User: The target is a Tudor domain-containing protein from Strongyloidea, possibly just one domain of it.

Target sequence: MGKVLFEDDWCKITPDHLSIKCYYFPIGKRKKIDSTMIRGVYYVVQDLSDQWYKVKGWGMAITPCWWACDTLRCCHGSSNTYYNVVIDCGEATYKGFTVMNIGEFLRQLKLVAPHALYLNELPF

Starting binder: QSLYERFRSNVRQILRGDDRSEIWNAMLDIYVAQGADPSDFTRRDFRYGLRFMRRNRRAIEAFLAQ

The predicted pose of the binder on its target:
């Protein structure tokens, strides 16, 4: 396993992997994504009014995205800024999860996945 | 039946207390559709999932009502 470059309540970055915590609802097992397989990284501020039809708190959404558990997604309140991050790693579905410190997350992820596309928008 | 609908249906059945291996296998199939290796999942994982769903039943039911 590699050195931990970033970790919060929802994810962890090591040189070899992006790990998404509490991914497989309801068993809570993490998903590990090989950093070399990341094709696209999409991120938007969680917004109560504008995203509800595109995202879910957990599991399979109507859009082709599976969401790791965040039961308060888009409802965390205004005292902190939360992002929805969506990963394209070439699998059938996009992988969605929450991040708070988006700046540090992106900085560290770019070190291990500099080849990926990074966009401040959702791919769906 | 879409993956979205299959997922919601399986969650509802588990909340009603259905613990048959058929429902667990259907959930594993949904995970495999996400790129999971089914050999990474155990009976202990399923038991944990049931406990999690019981502890969070109200939130899960509210989510399914959407």
């Amino acid at each position: 396993m590699g050195k931990v470059l970033f970790e919060d309540d929802w994810c962890k970055i090591t040189p070899d992997h992006l790990s998404i915590k509490c991914y497989y609802f309801p068993i809570g097992k993490r998903k590990k994504i090989d950093s070399t397989m990341i094709r696209g990284v999409y991120y938007v501020v969680q917004d109560l009014s504008d995203q509800w039809y595109k995202v879910k708190g957990w599991g399979m959404a109507i859009t082709p995205c599976w969401w790791a558990c965040d039961t308060l997604r888009c409802c965390h309140g205004s005292s902190n800024t939360y992002y929805n991050v969506v990963i394209d790693c070439g699998e059938a579905t996009y992988k969605g999860f929450t991040v708070m410190n988006i700046g540090e997350f992106l900085r560290q992820l770019k070190l291990v996945a500099p080849h990926a596309l990074y966009l401040n928008e959702l791919p769906f | 039946q879409s993956l979205y609908e299959r997922f919601r249906s399986n969650v509802r059945q588990i909340l009603r207390g259905d613990d048959r291996s058929e429902i667990w296998n259907a959930m594993l199939d949904i995970y495999v559709a996400q790129g999971a290796d089914p050999s990474d999942f155990t009976r202990r994982d399923f038991r944990y999932g049931l406990r999690f769903m019981r502890r969070n039943r109200r939130a899960i039911e509210a989510f399914l009502a959407q």

Advisor: All structures and outcomes here come from a prediction model, so real binding may differ.

User: What does D45->N do to the binder?

Advisor: It comes out far behind the starting design in the prediction. In helix 3, D45 lies against the target's I27 and forms a salt bridge with its K29. Asparagine is similar in size but neutral, and the model can no longer place the binder reliably, suggesting that the charge matters.

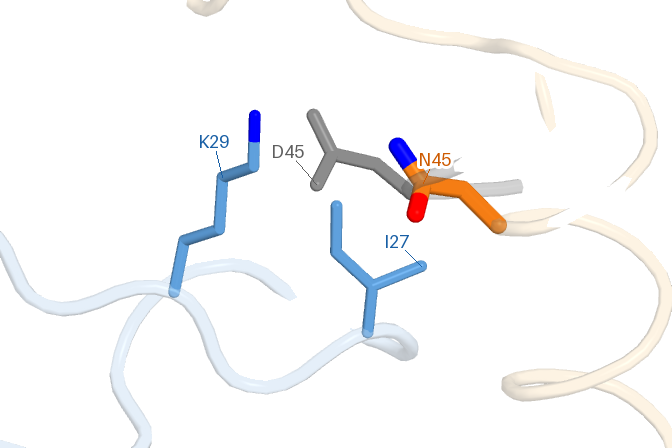
D45->N near the target's I27 and K29, with the old side chain gray, the new one orange and target residues blue. In every panel, a dashed line is a polar contact in that particular model; a bond that most other predictions lack is treated as absent in the text.

User: And F41->Y, in the binder's loop?

Advisor: The prediction puts it plainly behind. F41 touches the target's Y24, I27 and K29. Tyrosine loses Y24, and the binder's D45 packs less against K29. The added hydroxyl may fit poorly here.

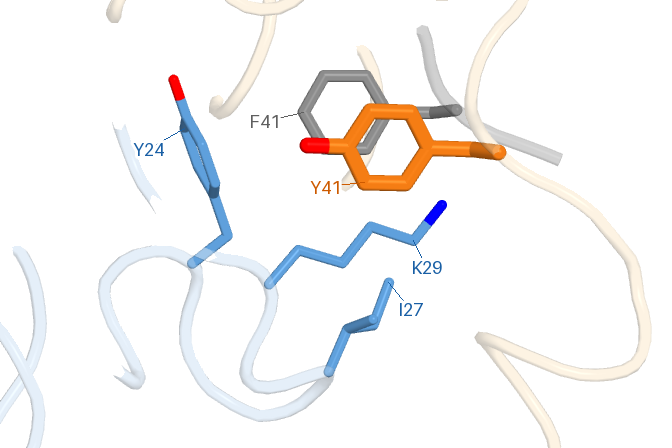
F41->Y beside the target's Y24, I27 and K29.

User: What about F7->G + F63->Y?

Advisor: This mutant falls far behind. From helix 1, F7 reaches the target's F25, G59, M60 and W66, and glycine gives all that up. Y63 in helix 3 keeps the old contacts with the target's K56 and W58. Losing the F7 ring is the likelier cause, though the pair cannot establish that.

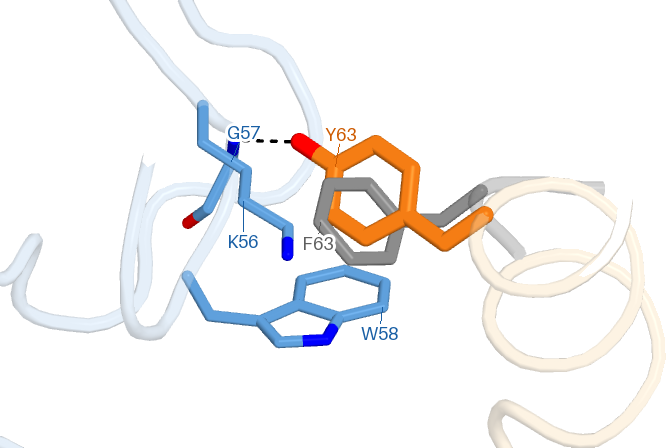
F63->Y with the target's K56, G57 and W58.

User: How does W24->I + Q34->L fare in helix 2?

Advisor: It comes out plainly behind. The binder's W24 only grazes the target's I27, and isoleucine makes no lasting contact. Q34 touches the target's W66 and hydrogen-bonds to its T93 and, through backbone, to K31 and K95. Leucine rests against the target's Y24 and W66 without those bonds, which may be part of the cost.

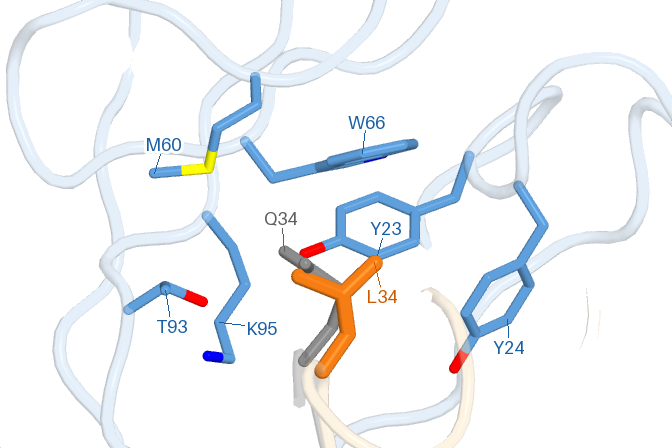
Q34->L among target residues including Y24, W66, T93 and K95.

User: What happens with A36->G + Y48->F?

Advisor: The pair comes out plainly ahead in the prediction and becomes the best design so far. In the loop, glycine retains only a trace of alanine's contact with the target's Y24. In helix 3, F48 keeps tyrosine's contact with the target's I27 and adds G28. The binder's M27 now meets the target's P26, and its R8 no longer sits near the target's like-charged K56, although its Y31 loses a hydrogen bond to the target's F25 backbone. A more flexible loop or a less polar ring could help, but neither is tested alone.

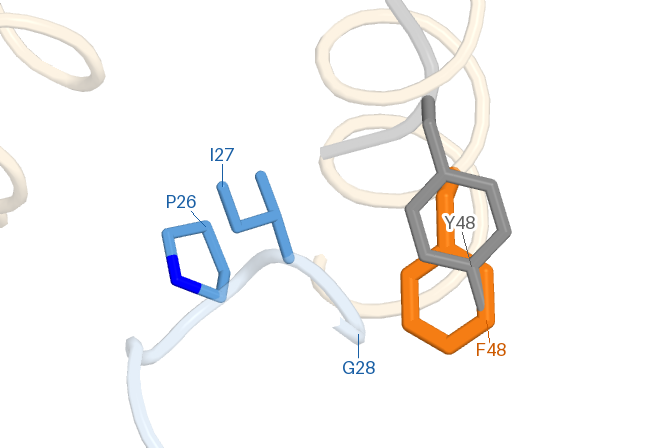
Y48->F next to the target's P26, I27 and G28.

User: With both carried forward, what does F7->E do?

Advisor: It lands plainly behind the best design so far. Glutamate gains a salt bridge with the target's K56 and a hydrogen bond to its M60 backbone, but loses the ring's contacts with F25, W58 and W66. Polar bonds apparently cannot make up for that aromatic packing.

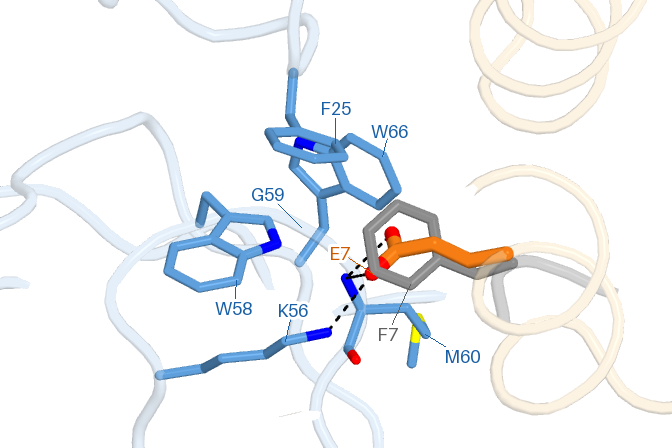
F7->E amid the target's F25, K56, W58, G59, M60 and W66.

User: And I30->Y + Q34->Y?

Advisor: The prediction leaves them far behind. Y30 keeps isoleucine's contacts with the target's F25 and W66, adding P26 and a hydrogen bond to the F25 backbone. Y34 keeps W66 but loses Y24. The binder's Y4, V11 and M27 also lose contacts, so the bulkier rings may push neighboring parts out of place.

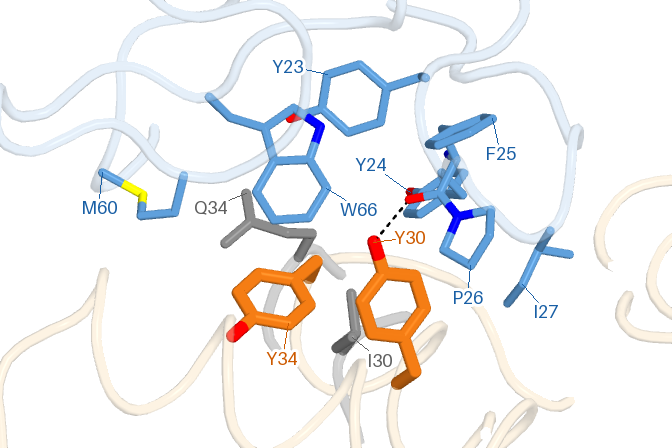
I30->Y + Q34->Y near the target's Y24, F25, P26 and W66.

User: How about G36->V + D40->E in the loop?

Advisor: That mutant also trails by a wide margin. Valine makes fuller contact with the target's Y24 than glycine does, but E40 loses the backbone hydrogen bond between D40 and the target's K29. A branched residue or a longer acid could each distort the loop.

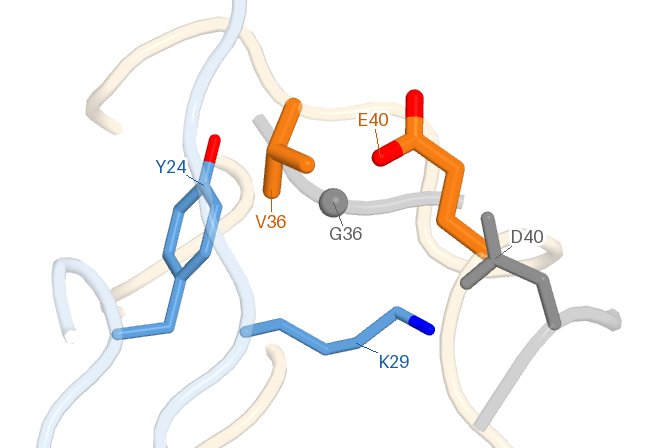
G36->V + D40->E with the target's Y24 and K29.

User: What does L3->F do in helix 1?

Advisor: It comes out far behind. Leucine touches the target's M60, and phenylalanine extends to A92 and T93 as well. Meanwhile, in helix 3, the binder's I60 loses the target's F25 and W58, and its F52 loses C69. The larger ring may shift how the whole binder sits.

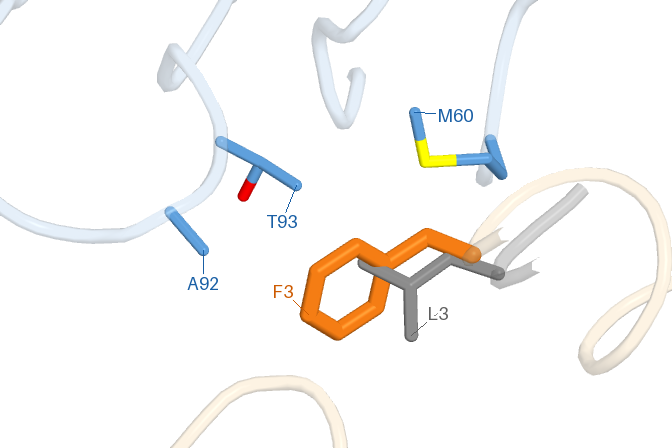
L3->F by the target's M60, A92 and T93.

User: And R16->Y, in the same helix?

Advisor: The prediction puts it plainly ahead, making it the best design so far. Neither arginine nor tyrosine holds a lasting contact with the target, so the contacts do not explain the gain.

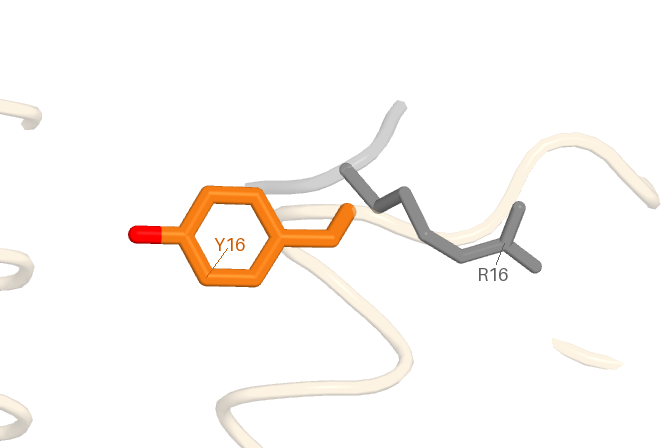
R16->Y, with no target residue close enough to draw.

User: Keeping Y16, how does F7->V fare?

Advisor: It drops far behind. Of the patch formed by the target's F25, W58, G59, M60 and W66, valine reaches only W66. The binder's Y4 also loses the target's A61 and I62. Together with the glycine and glutamate mutants, this suggests that the site needs a large ring as well as hydrophobicity.

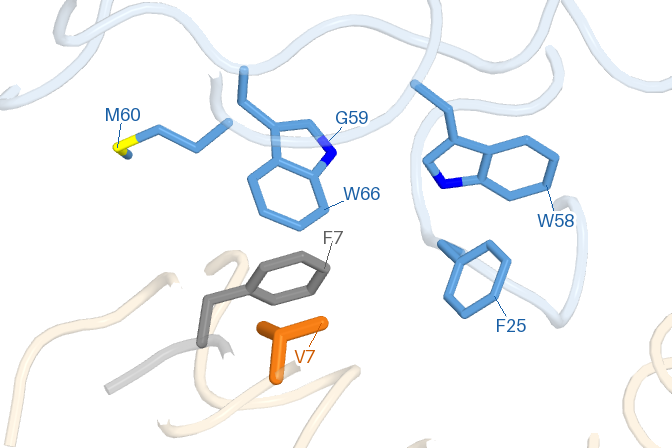
F7->V facing the target's F25, W58, G59, M60 and W66.

User: What about Q34->Y + F48->W?

Advisor: The pair finishes far behind in the prediction. Q34 now touches the target's Y24 and W66 and hydrogen-bonds to its F25 backbone. Tyrosine loses that bond and adds M60, which the binder's L3 stops touching. W48 adds the target's P26 to I27 and G28. The lost bond or crowding may outweigh the extra contact.

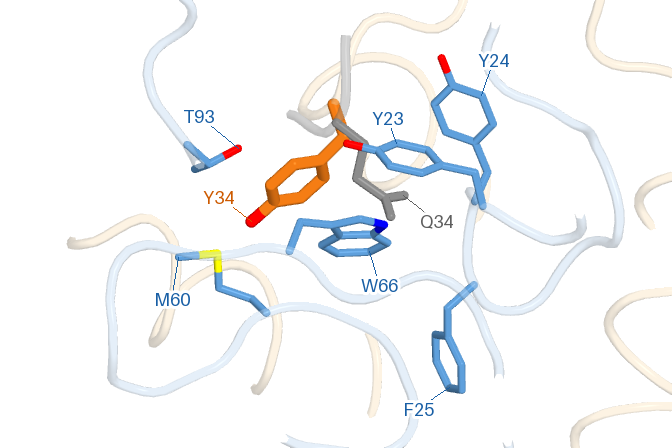
Q34->Y among target residues including Y24, F25, M60 and W66.

User: And G36->I + F48->Q?

Advisor: Far behind is where this one comes out. Isoleucine rests against the target's Y24, but glutamine only skims P26 and I27, where phenylalanine covers I27 and G28. The binder's M53 also loses the target's P26. A polar side chain probably suits this nonpolar loop poorly, though branching at position 36 could contribute.

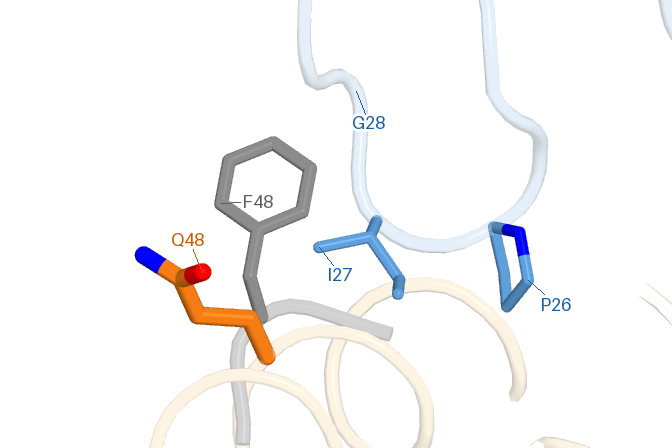
F48->Q beside the target's P26, I27 and G28.

User: How does Y4->Q + F63->I turn out?

Advisor: The prediction places it far behind. Q4 still reaches the target's M60, A61 and I62, but without a ring's broad face. I63 keeps the target's K56 and loses W58, while the binder's F52 loses F25, P26 and C69. Removing either aromatic side chain could be responsible.

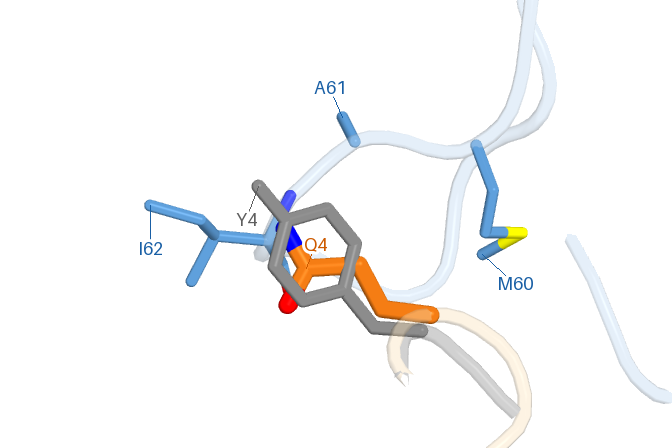
Y4->Q with the target's M60, A61 and I62.

User: What happens with L3->V + Q34->W?

Advisor: It too comes out far behind. The shorter valine no longer holds the target's M60. Tryptophan touches the target's Y24, M60, W66 and T93, but loses glutamine's hydrogen bond to the F25 backbone. Every mutant replacing Q34 trails, hinting that a slim polar residue fits best, but each carries another substitution.

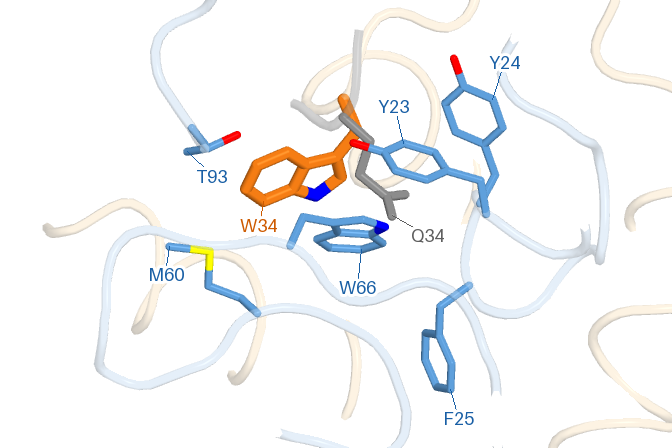
Q34->W near the target's Y24, F25, M60, W66 and T93.

User: And M53->F in helix 3?

Advisor: It comes out about level with the best design so far and is not kept. Both side chains lie against the target's F25 and P26, so this spot seems to accept either nonpolar shape, despite some contacts lost elsewhere.

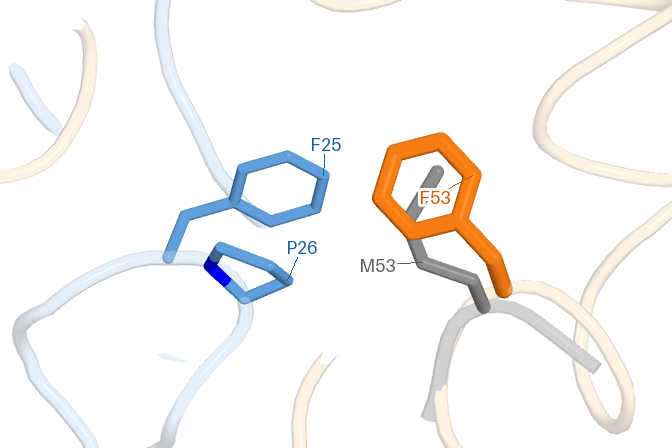
M53->F against the target's F25 and P26.

User: Which design is best overall, and what does this target want?

Advisor: The best carries R16->Y + A36->G + Y48->F and comes out far ahead of the start, with a confidently predicted interface.

Final binder: QSLYERFRSNVRQILYGDDRSEIWNAMLDIYVAQGGDPSDFTRRDFRFGLRFMRRNRRAIEAFLAQ

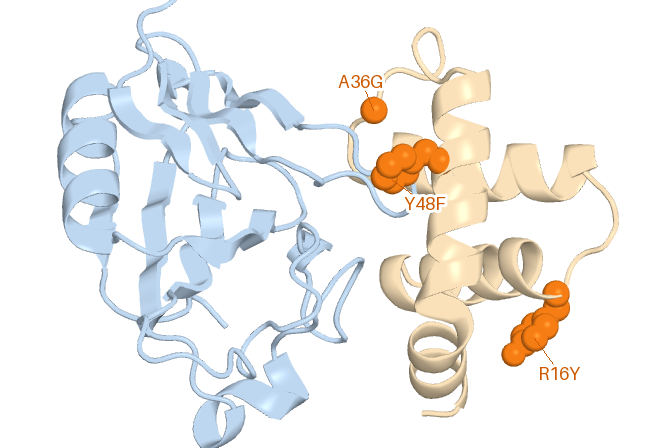
The final complex, with the target pale blue, the binder pale orange and side chains that differ from the start as orange spheres.

The predictions favor phenylalanine at binder position 7, spanning the target's F25, W58, G59, M60 and W66, and aspartate at 45, pairing with its K29. The target's loop from Y24 to K29 is covered largely by the binder's Y31, F41, F48, F52 and M53, with phenylalanine tolerated at 53. Leucine suits position 3, beside the target's M60, and tyrosine is favored at 16 for reasons the contacts do not show.

Evidence from paired substitutions is less certain, but supports aromatic rings at binder positions 4 and 63, isoleucine at 30, glutamine at 34, glycine at 36, aspartate at 40 and phenylalanine at 48.

The predictions argue against neutralizing D45, removing the ring at 7, adding a hydroxyl at 41 or enlarging L3, and more tentatively against bulky residues at 30, 34 and 36. Extra contact at one position often comes with losses elsewhere, so the whole interface needs to fit together.